# Reading an antibody interface with MT0529

The starting design was an antibody Fv lying across the strands of MT0529, an uncharacterized *Mycobacterium tuberculosis* protein, with its light chain reaching a neighboring helix.

Target: MSRPQVELLTRAGCAICVRVAEQLAELSSELGFDMMTIDVDVAASTGNPGLRAEFGDRLPVVLLDGREHSYWEVDEHRLRADIARSTFGSPPDKRLP

Starting design: VH: QVQLQESGPGLVKPSETLSLTCTVSGFSVGNYSFHWVRQAPGKGLEWLGVIFPGGRTYYNTPFTSRLTISVDTSKNQFSLKLSSVTAADTAVYYCARSQGGGLYHWGQGTLVTVSS VL: EIVLTQSPDFQSVTPKEKVTITCRASQSVAFFLHWYQQKPDQSPKLLIKHVSTLLSGIPSRFSGSGSGTDFTLTINSLEAEDAATYYCQQSIIVPGTFGQGTKLEIK

The predicted pose of the binder on its target:
Amino acid sequence: MSRPQVELLTRAGCAICVRVAEQLAELSSELGFDMMTIDVDVAASTGNPGLRAEFGDRLPVVLLDGREHSYWEVDEHRLRADIARSTFGSPPDKRLP
Amino acid sequence: QVQLQESGPGLVKPSETLSLTCTVSGFSVGNYSFHWVRQAPGKGLEWLGVIFPGGRTYYNTPFTSRLTISVDTSKNQFSLKLSSVTAADTAVYYCARSQGGGLYHWGQGTLVTVSS
Amino acid sequence: EIVLTQSPDFQSVTPKEKVTITCRASQSVAFFLHWYQQKPDQSPKLLIKHVSTLLSGIPSRFSGSGSGTDFTLTINSLEAEDAATYYCQQSIIVPGTFGQGTKLEIK
């Protein structure tokens, strides 16, 4: 079971992307999930062309555990619920062999 | 406690591939994001890349054509391969685990020297 | 790419003095700015996450402040064991980048 990971897909010069990144940064601090912001044009030039091909027409896109969670905005209520379900219902790591 | 341990050859010849493994204990490697960071002698820290749960990777721009990060969940390991190395790739290589963007757990580091 | 520029590169300091290290980002990193301490022959150690949050076990003489592009690490009463190199790091935008480092030595 993965801990929650958020990727924010963006493009240079996107003002909405900046606001969404700031909102996610605050939520990450509050809720403890990991996140990074990815420029889809940089990713395409660096071996990940699929991100731009799949998501480039509706940036910014929020991915939760690699799957589209929302676009153009943060679905904050649903994100909080999804993070709480993952954290609350997950056992601690049990020191797997 | 979570422990990360780098391993691999300490000496690599120019033009060959540098290959390192990070062995993780205390947590399943598939549940966290892991990073590679290096530090040339006398120099600062340089971020190389990250692998997310599920296998998605992101690399620092200068390394995109040469760097591969992968995970082996059956061995609880993740690895780095850096092809076509030169003396400029001589460094201490660290693996690290992140949470919330901060790199909380670091391995001890392993020196790799690129020399004929 | 976000460039993080630290100041100063090097500082020789006397115990019990207040030390301030700055980190300036070439564009906003919001509060995804972290500080690390690296002592000679050791791995880096996370001191402060998200600008101002001290990690468990880090002495209260360390503090962080700032926002957006301008950040500060402060050691309010330097102790001898604080001699180390300090790095800032941003984690909001790939590639995650480090500042060039600030080396503190004891006089």
């Amino acid at each position: 079971m993965s801990r929650p990971q958020v990727e924010l897909l963006t493009r240079a010069g996107c003002a909405i992307c900046v606001r969404v990144a700031e909102q996610l940064a605050e939520l990450s601090s509050e809720l403890g999930f990991d996140m990074m912001t990815i420029d889809v044009d940089v990713a395409a030039s660096t071996g990940n062309p699929g991100l731009r091909a799949e998501f480039g027409d509706r940036l910014p896109v929020v991915l939760l555990d690699g799957r589209e969670h929302s676009y153009w905005e943060v679905d904050e209520h649903r994100l909080r619920a999804d993070i709480a379900r993952s954290t609350f219902g997950s056992p601690p790591d049990k020191r797997l062999p | 406690q979570v422990q990360l341990q780098e391993s691999g050859p300490g000496l690599v010849k120019p033009s060959e591939t540098l290959s390192l493994t990070c062995t993780v204990s205390g947590f399943s490697v598939g549940n966290y994001s892991f990073h590679w960071v290096r530090q040339a002698p006398g120099k600062g820290l340089e971020w190389l890349g990250v692998i997310f749960p599920g296998g998605r990777t992101y690399y620092n721009t200068p390394f995109t054509s040469r760097l591969t990060i992968s995970v082996d969940t059956s061995k609880n390991q993740f690895s780095l391969k850096l092809s076509s190395v030169t003396a400029a790739d001589t460094a201490v290589y660290y693996c690290a685990r992140s949470q919330g963007g901060g790199l909380y757990h670091w391995g001890q580091g392993t020196l790799v020297t690129v020399s004929s | 790419e976000i460039v993080l520029t630290q100041s100063p590169d090097f500082q020789s300091v006397t115990p019990k003095e207040k030390v301030t290290i700055t980190c300036r980002a070439s564009q906003s990193v919001a509060f995804f700015l972290h500080w690390y301490q690296q002592k000679p022959d050791q791995s880096p150690k996370l001191l402060i996450k998200h600008v101002s949050t001290l990690l468990s076990g880090i002495p209260s003489r360390f503090s962080g402040s700032g926002s957006g592009t301008d950040f500060t690490l402060t050691i309010n009463s330097l102790e001898a064991e604080d001699a180390a190199t300090y790095y800032c790091q941003q984690s909001i935008i790939v590639p995650g980048t480090f500042g060039q480092g600030t080396k503190l030595e004891i006089k």

Every structure and outcome here was computed, not measured. Numbering is sequential along each chain rather than by an antibody scheme.

Heavy-chain Phe52, Arg56 and Tyr58 converged on target Glu7, while light-chain Ile92 and Val94 paired backbones with target Thr37. Each round modified the best design so far, the incumbent.

## The strands and their flanks

Round 1 combined heavy-chain G54N and Y58L with light-chain F31S. Gly54 had no steady contact, Tyr58 hydrogen-bonded to target Glu7, and Phe31 touched target Ala25 and Ser29. For binding, the set was predicted to be detrimental. The pose shifted, with Asn54 bonding to target Glu7 and Ser31 to Glu22. Leu58 met target Ile38 and Ala43, but lacked tyrosine's hydroxyl, a plausible cost.

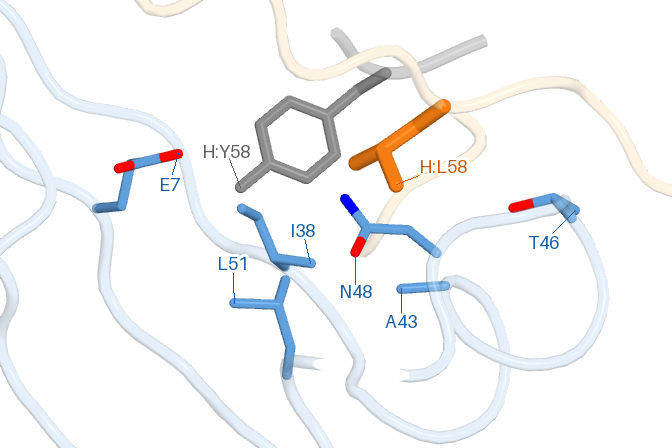
Heavy-chain Y58L, old side chain gray and new orange, with target Glu7, Ile38 and Ala43 in blue. These views use one predicted model apiece and draw its polar contacts as dashes; only those that persist from model to model count as bonds in the text.

Round 2 tried heavy-chain Y32H and G101I with light-chain I92L. Tyr32 lay against target Arg3, Gly101 grazed Asp34, and Ile92 covered Met35. The modelled complex was about as stable as before. His32 kept target Arg3, Ile101 brushed Ser28, and Leu92 lost Met35 but preserved the backbone pairing, perhaps limiting the effect.

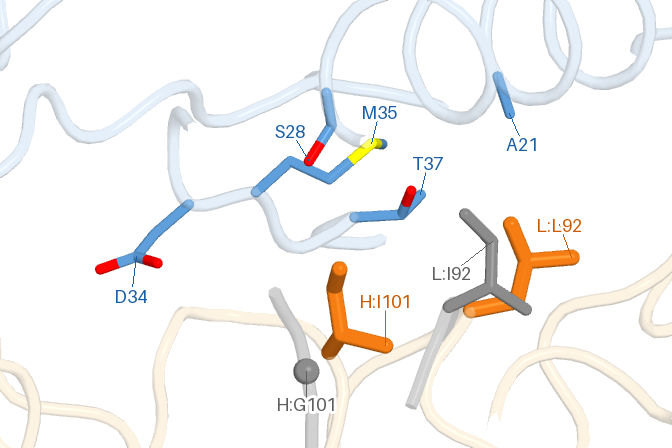
Light-chain I92L and heavy-chain G101I with target Ser28, Met35 and Thr37.

Round 3 made heavy-chain N31I and R56G plus light-chain V94T. Asn31 bonded to target Met1's backbone, Arg56 formed a salt bridge with Glu7, and Val94 touched Met36 and Ile38. Predicted engagement was far worse than the incumbent's. No reliable pose emerged, so the removed salt bridge was only a suspect.

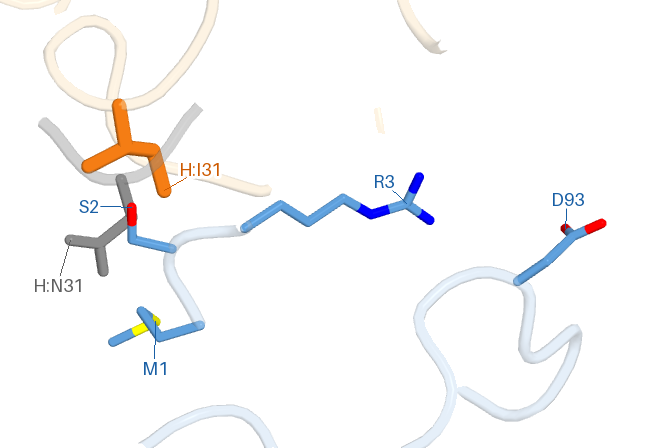
Heavy-chain N31I with target Met1, Ser2 and Arg3.

Round 4 paired heavy-chain Q99M with light-chain F32Y. Gln99 grazed target Gly32 and Asp34, and Phe32 touched Ala25 and Met35. Per the model, the pair probably lowered affinity. Met99 reached target Leu96 and Tyr32 bonded to Ser28, but heavy-chain Gly100 lost its hydrogen bond to target Asp34, possibly outweighing those gains.

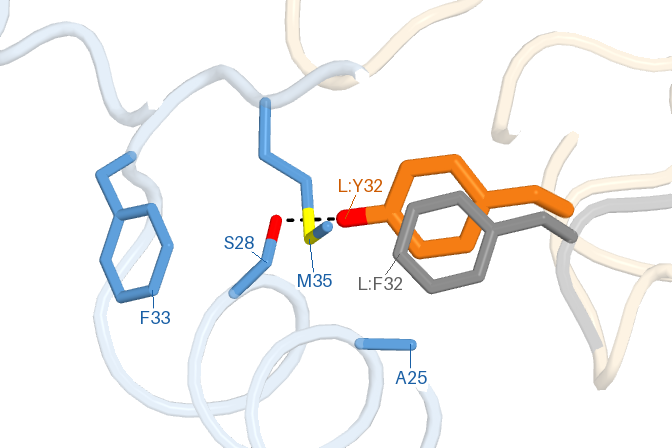
Light-chain F32Y with target Ala25, Ser28 and Met35.

Round 5 tested heavy-chain P53V and Y58L with light-chain I92L, at positions touching target Gln5, Glu7 and Met35, respectively. The computed effect on binding was detrimental. In a shifted pose, Val53 kept target Gln5, Leu58 moved to Val42 and Ala43, and Leu92 lost the backbone pairing. Both edges of the interface apparently loosened.

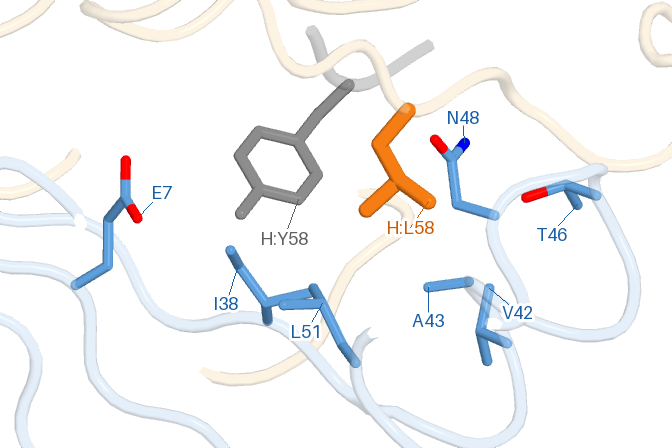
Heavy-chain Y58L with target Glu7, Val42 and Ala43.

Round 6 introduced heavy-chain Y32K with light-chain S28K and F31R. Tyr32 touched target Arg3, Ser28 had no steady partner, and Phe31 met target Ala25 and Ser29. Expected stability stayed about the same. Lys32 bonded to target Ser2, Lys28 remained free, and Arg31 only grazed target Glu26, suggesting the added charges found little use.

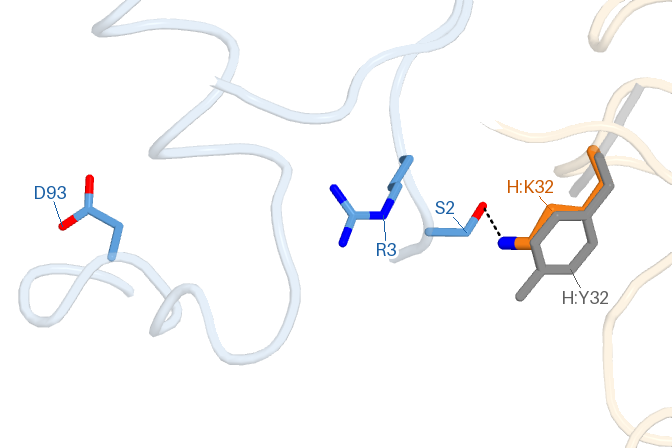
Heavy-chain Y32K with target Ser2 and Arg3.

## The heavy-chain loops and target Glu7

Round 7 made heavy-chain G26H, N31Q and R56Y. Gly26 brushed target Arg95, Asn31 contacted Met1 and Ser2, and Arg56 paired with Glu7. Modelled engagement fell far below the incumbent's, leaving no trustworthy pose. Losing Arg56's charge again seemed a likely cause, although Asn31 had changed both times too.

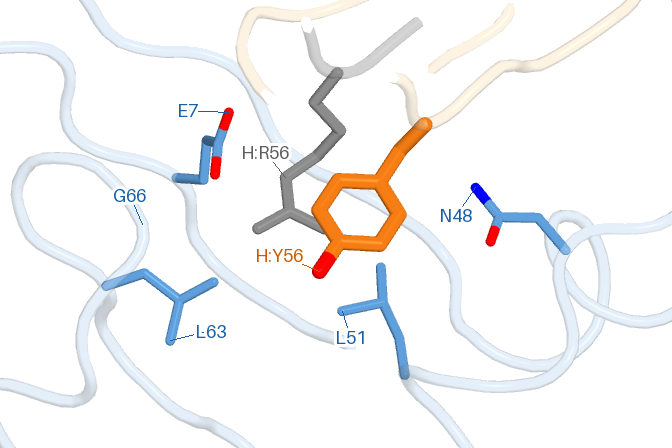
Heavy-chain R56Y with target Glu7, Asn48 and Leu51.

Round 8 tried heavy-chain Y32H, F52L and G101I. Tyr32 touched target Arg3, Phe52 covered Gln5, Glu7 and Met36, and Gly101 grazed Asp34. Per the model, affinity probably rose greatly, and this design replaced the start as incumbent. Leu52 kept target Glu7 and Met36, while His32 and Ile101 made no steady contact. Those two changes had appeared in the neutral round 2, hinting that the smaller leucine fitted better, though F52L was never tested alone.

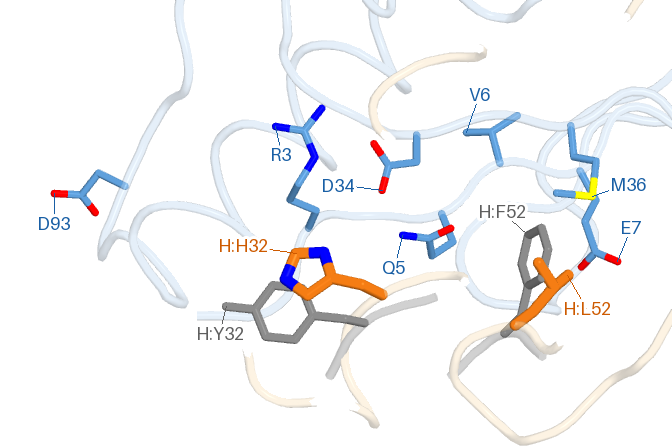
Heavy-chain F52L and Y32H with target Arg3, Glu7 and Met36.

Round 9 paired heavy-chain N31S and Y58L. Asn31 touched target Ser2, while Tyr58 bonded to target Glu7 and lay against Met36, Ile38, Asn48 and Leu51. The pair was predicted to be severely detrimental to binding. The binder could not be confidently placed; presumably leucine could not replace both the broad ring and its hydroxyl.

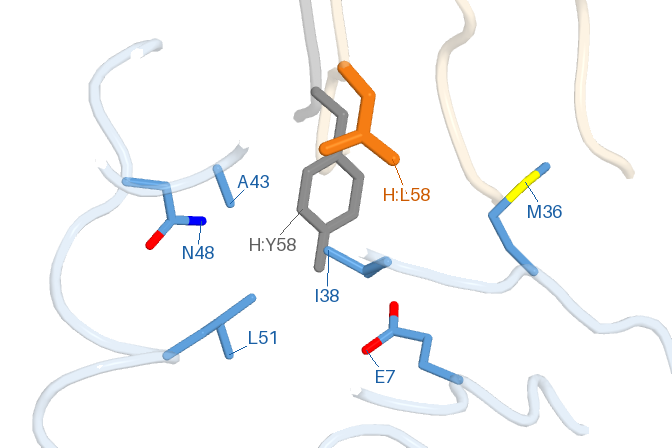
Heavy-chain Y58L with target Glu7, Ile38 and Leu51.

Round 10 combined heavy-chain N31S with light-chain F31G and I92L. Asn31 touched target Ser2, Phe31 met Ala25, and Ile92 now only grazed Thr37. The complex was expected to be less stable. As the pose shifted, Ser31 paired backbones with target Arg3 and Leu92's backbone bonded to Thr37, but Gly31 merely brushed Glu22. Heavy-chain Leu52 and light-chain Val94 both left target Met36, a plausible hydrophobic loss.

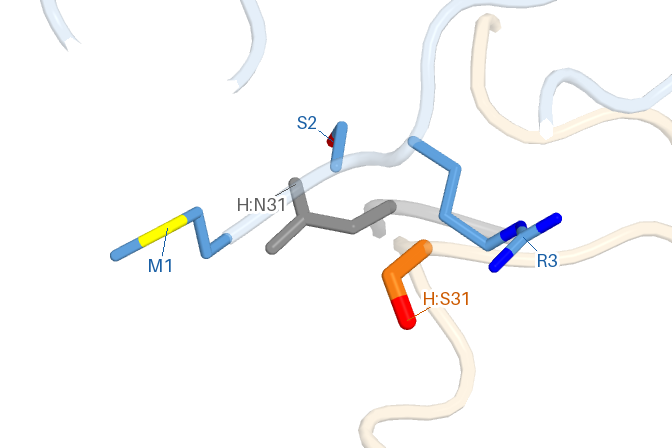
Heavy-chain N31S with target Ser2 and Arg3.

## Around the target's Met36 strand and helix

Round 11 tested heavy-chain S98Y and light-chain A30V. Ser98 scarcely reached target Asp34, and Ala30 had no steady contact. Predicted engagement was better than the incumbent's, so both changes were kept. In the shifted pose, Tyr98 rested against target Asp34 and Val30 brushed Ala25. The larger side chains may have filled spare room.

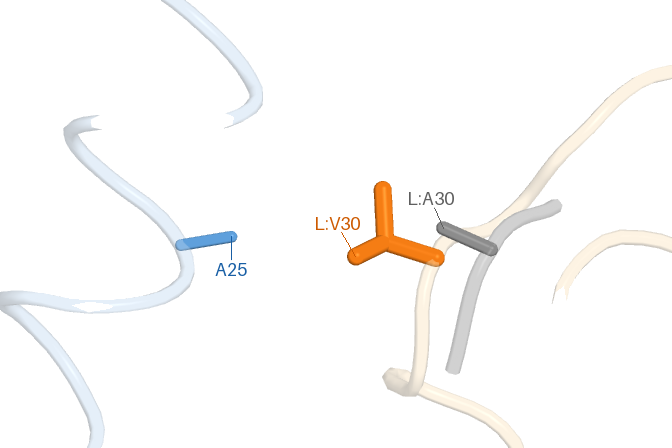
Light-chain A30V with target Ala25, the old binder overlaid on the new pose.

Round 12 made heavy-chain N31V with light-chain I92W and V94L. Asn31's backbone bonded to target Ser2, while Ile92 and Val94 covered target Met35 through Ile38. Per the model, affinity probably changed little. Val31 paired backbones with target Arg3, Trp92 reached Val18 and Ala21, and Leu94 retained only its Thr37 backbone bond. New helix packing perhaps offset lost strand packing.

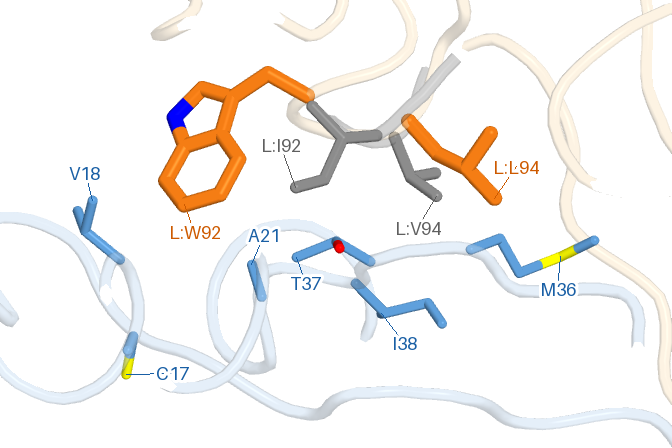
Light-chain I92W and V94L with target Val18, Ala21 and Thr37, the old binder overlaid on the new pose.

Round 13 tried heavy-chain L52F and Y58D with light-chain F31R. Leu52 and Tyr58 both touched target Glu7 and Met36, and Phe31 met Ala25 and Ser29. Computed engagement was far worse. The pose moved, Phe52 met target Met36 and Ile38, Asp58 bonded to Asn48, and Arg31 contacted Glu22. Replacing target Glu7's hydrogen-bond donor with an acid likely introduced repulsion.

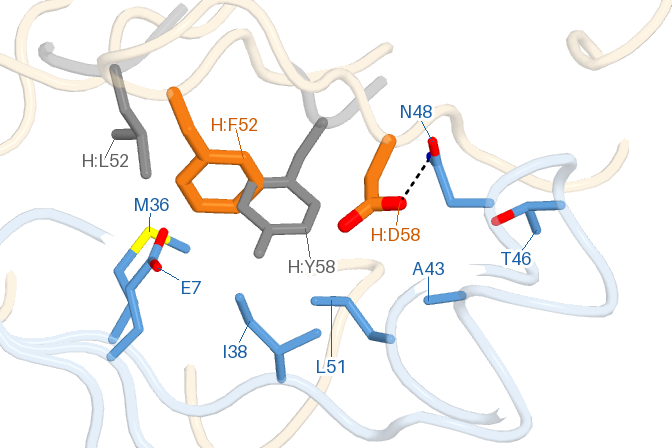
Heavy-chain Y58D and L52F with target Glu7, Met36 and Asn48.

Round 14 combined heavy-chain N31S and G102A with light-chain G96S. Asn31's backbone bonded to target Ser2, and neither glycine had a steady contact. The modelled complex was more stable and became the incumbent. The pose shifted, Ser31 paired backbones with target Arg3, and heavy-chain Val50 reached target Met36. Ala102 and Ser96 found no steady partners but may have stiffened their loops. N31S had also appeared in losing designs, so credit stayed with the combination.

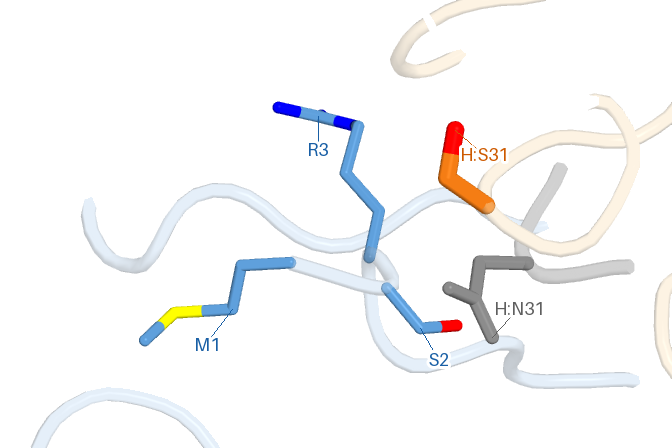
Heavy-chain N31S with target Ser2 and Arg3, the old binder overlaid on the new pose.

Round 15 introduced heavy-chain P53V, Y58E and Y98R. Pro53 touched target Gln5, Tyr58 bonded to Glu7, and Tyr98 lay along Asp34 through Met36. For binding, the prediction was strongly detrimental. Val53 kept target Gln5 and Arg98 kept Met35 and Met36, but Glu58 only skimmed the surface. Losing the ring and its bond to target Glu7 probably contributed.

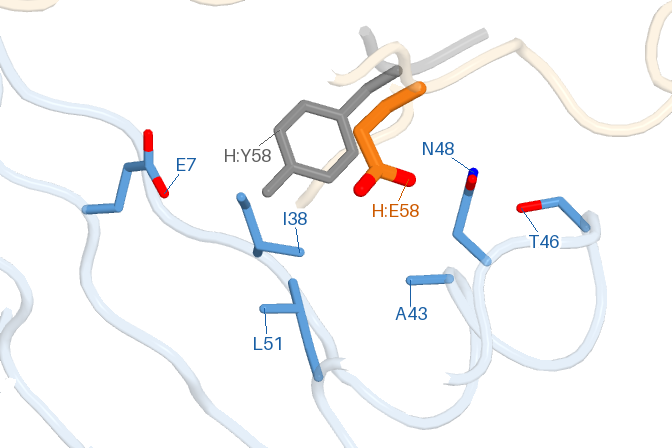
Heavy-chain Y58E with target Glu7, Ile38 and Leu51.

Round 16 paired heavy-chain H32Y and L52Y. His32 touched target Arg3, and Leu52 touched Glu7 and Met36. Per the model, affinity probably dropped sharply. The tyrosines kept those partners, so their own contacts did not explain it. Heavy-chain Val50 and Arg56 lost packing, consistent with crowding by Tyr52.

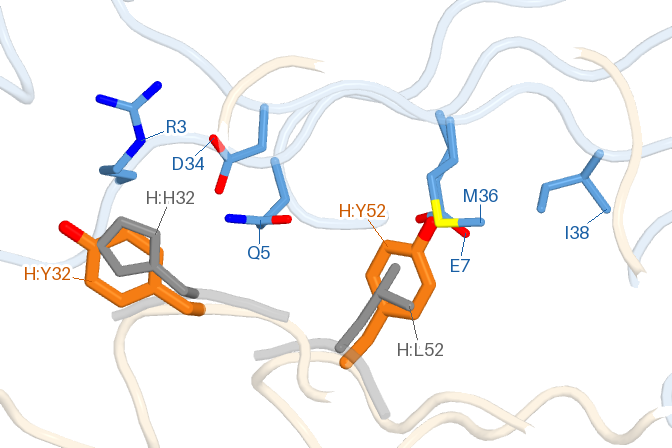
Heavy-chain L52Y and H32Y with target Arg3, Glu7 and Met36.

Round 17 tested light-chain V30L and F31R. Val30 touched target Val18 and Glu22, and Phe31 also met Glu22. The predicted effect on binding was roughly neutral, and the incumbent stayed. Both replacements kept those contacts, with Arg31's backbone also bonding to target Glu22, suggesting a tolerant rim.

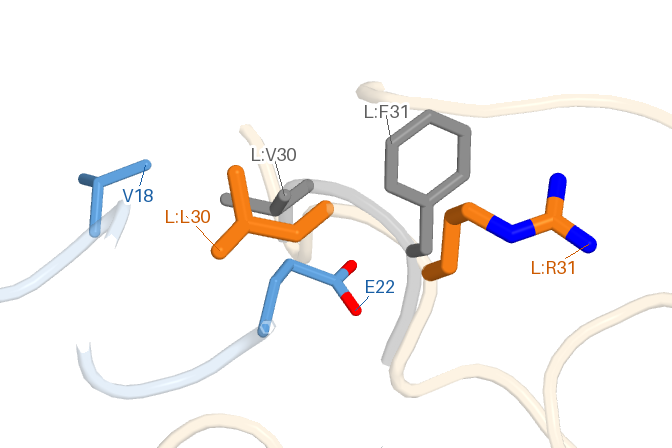
Light-chain V30L and F31R with target Val18 and Glu22.

## The whole interface

The best design came from round 14 and was predicted to bind far better than the start. It carried heavy-chain N31S, Y32H, F52L, S98Y, G101I and G102A, plus light-chain A30V and G96S.

Final design: VH: QVQLQESGPGLVKPSETLSLTCTVSGFSVGSHSFHWVRQAPGKGLEWLGVILPGGRTYYNTPFTSRLTISVDTSKNQFSLKLSSVTAADTAVYYCARYQGIALYHWGQGTLVTVSS VL: EIVLTQSPDFQSVTPKEKVTITCRASQSVVFFLHWYQQKPDQSPKLLIKHVSTLLSGIPSRFSGSGSGTDFTLTINSLEAEDAATYYCQQSIIVPSTFGQGTKLEIK

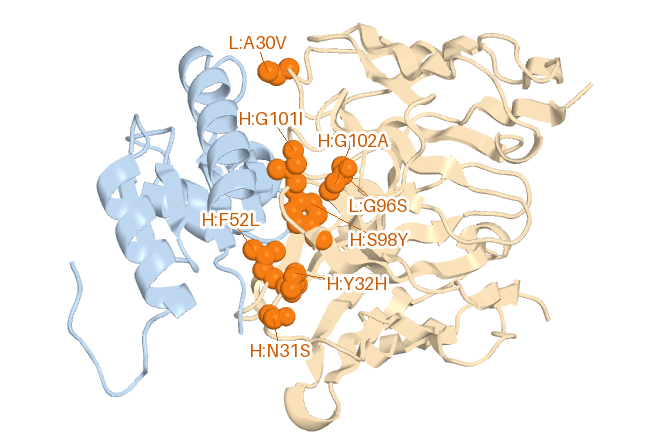
The final complex, target pale blue and binder pale orange, with changed side chains as orange spheres.

Changes always came in groups, so individual preferences remained inferences. The predictions most consistently favored a heavy-chain cluster around target Glu7: Tyr58 for its ring and hydroxyl, Arg56 for its positive charge, and a compact, hydrophobic Leu52. Along the target strand from Asp34 to Ile38, they favored aromatic heavy-chain Tyr98, with light-chain Ile92 and Val94 supplying backbone hydrogen bonds and Val94 adding hydrophobic packing. Against the helix, light-chain position 30 suited valine or leucine, 31 accepted phenylalanine or arginine, and 32 stayed phenylalanine.

The predictions disfavored designs that replaced heavy-chain Tyr58 with leucine or an acid, removed Arg56's charge, put a ring back at heavy-chain position 52, or shrank light-chain Phe31 to serine or glycine.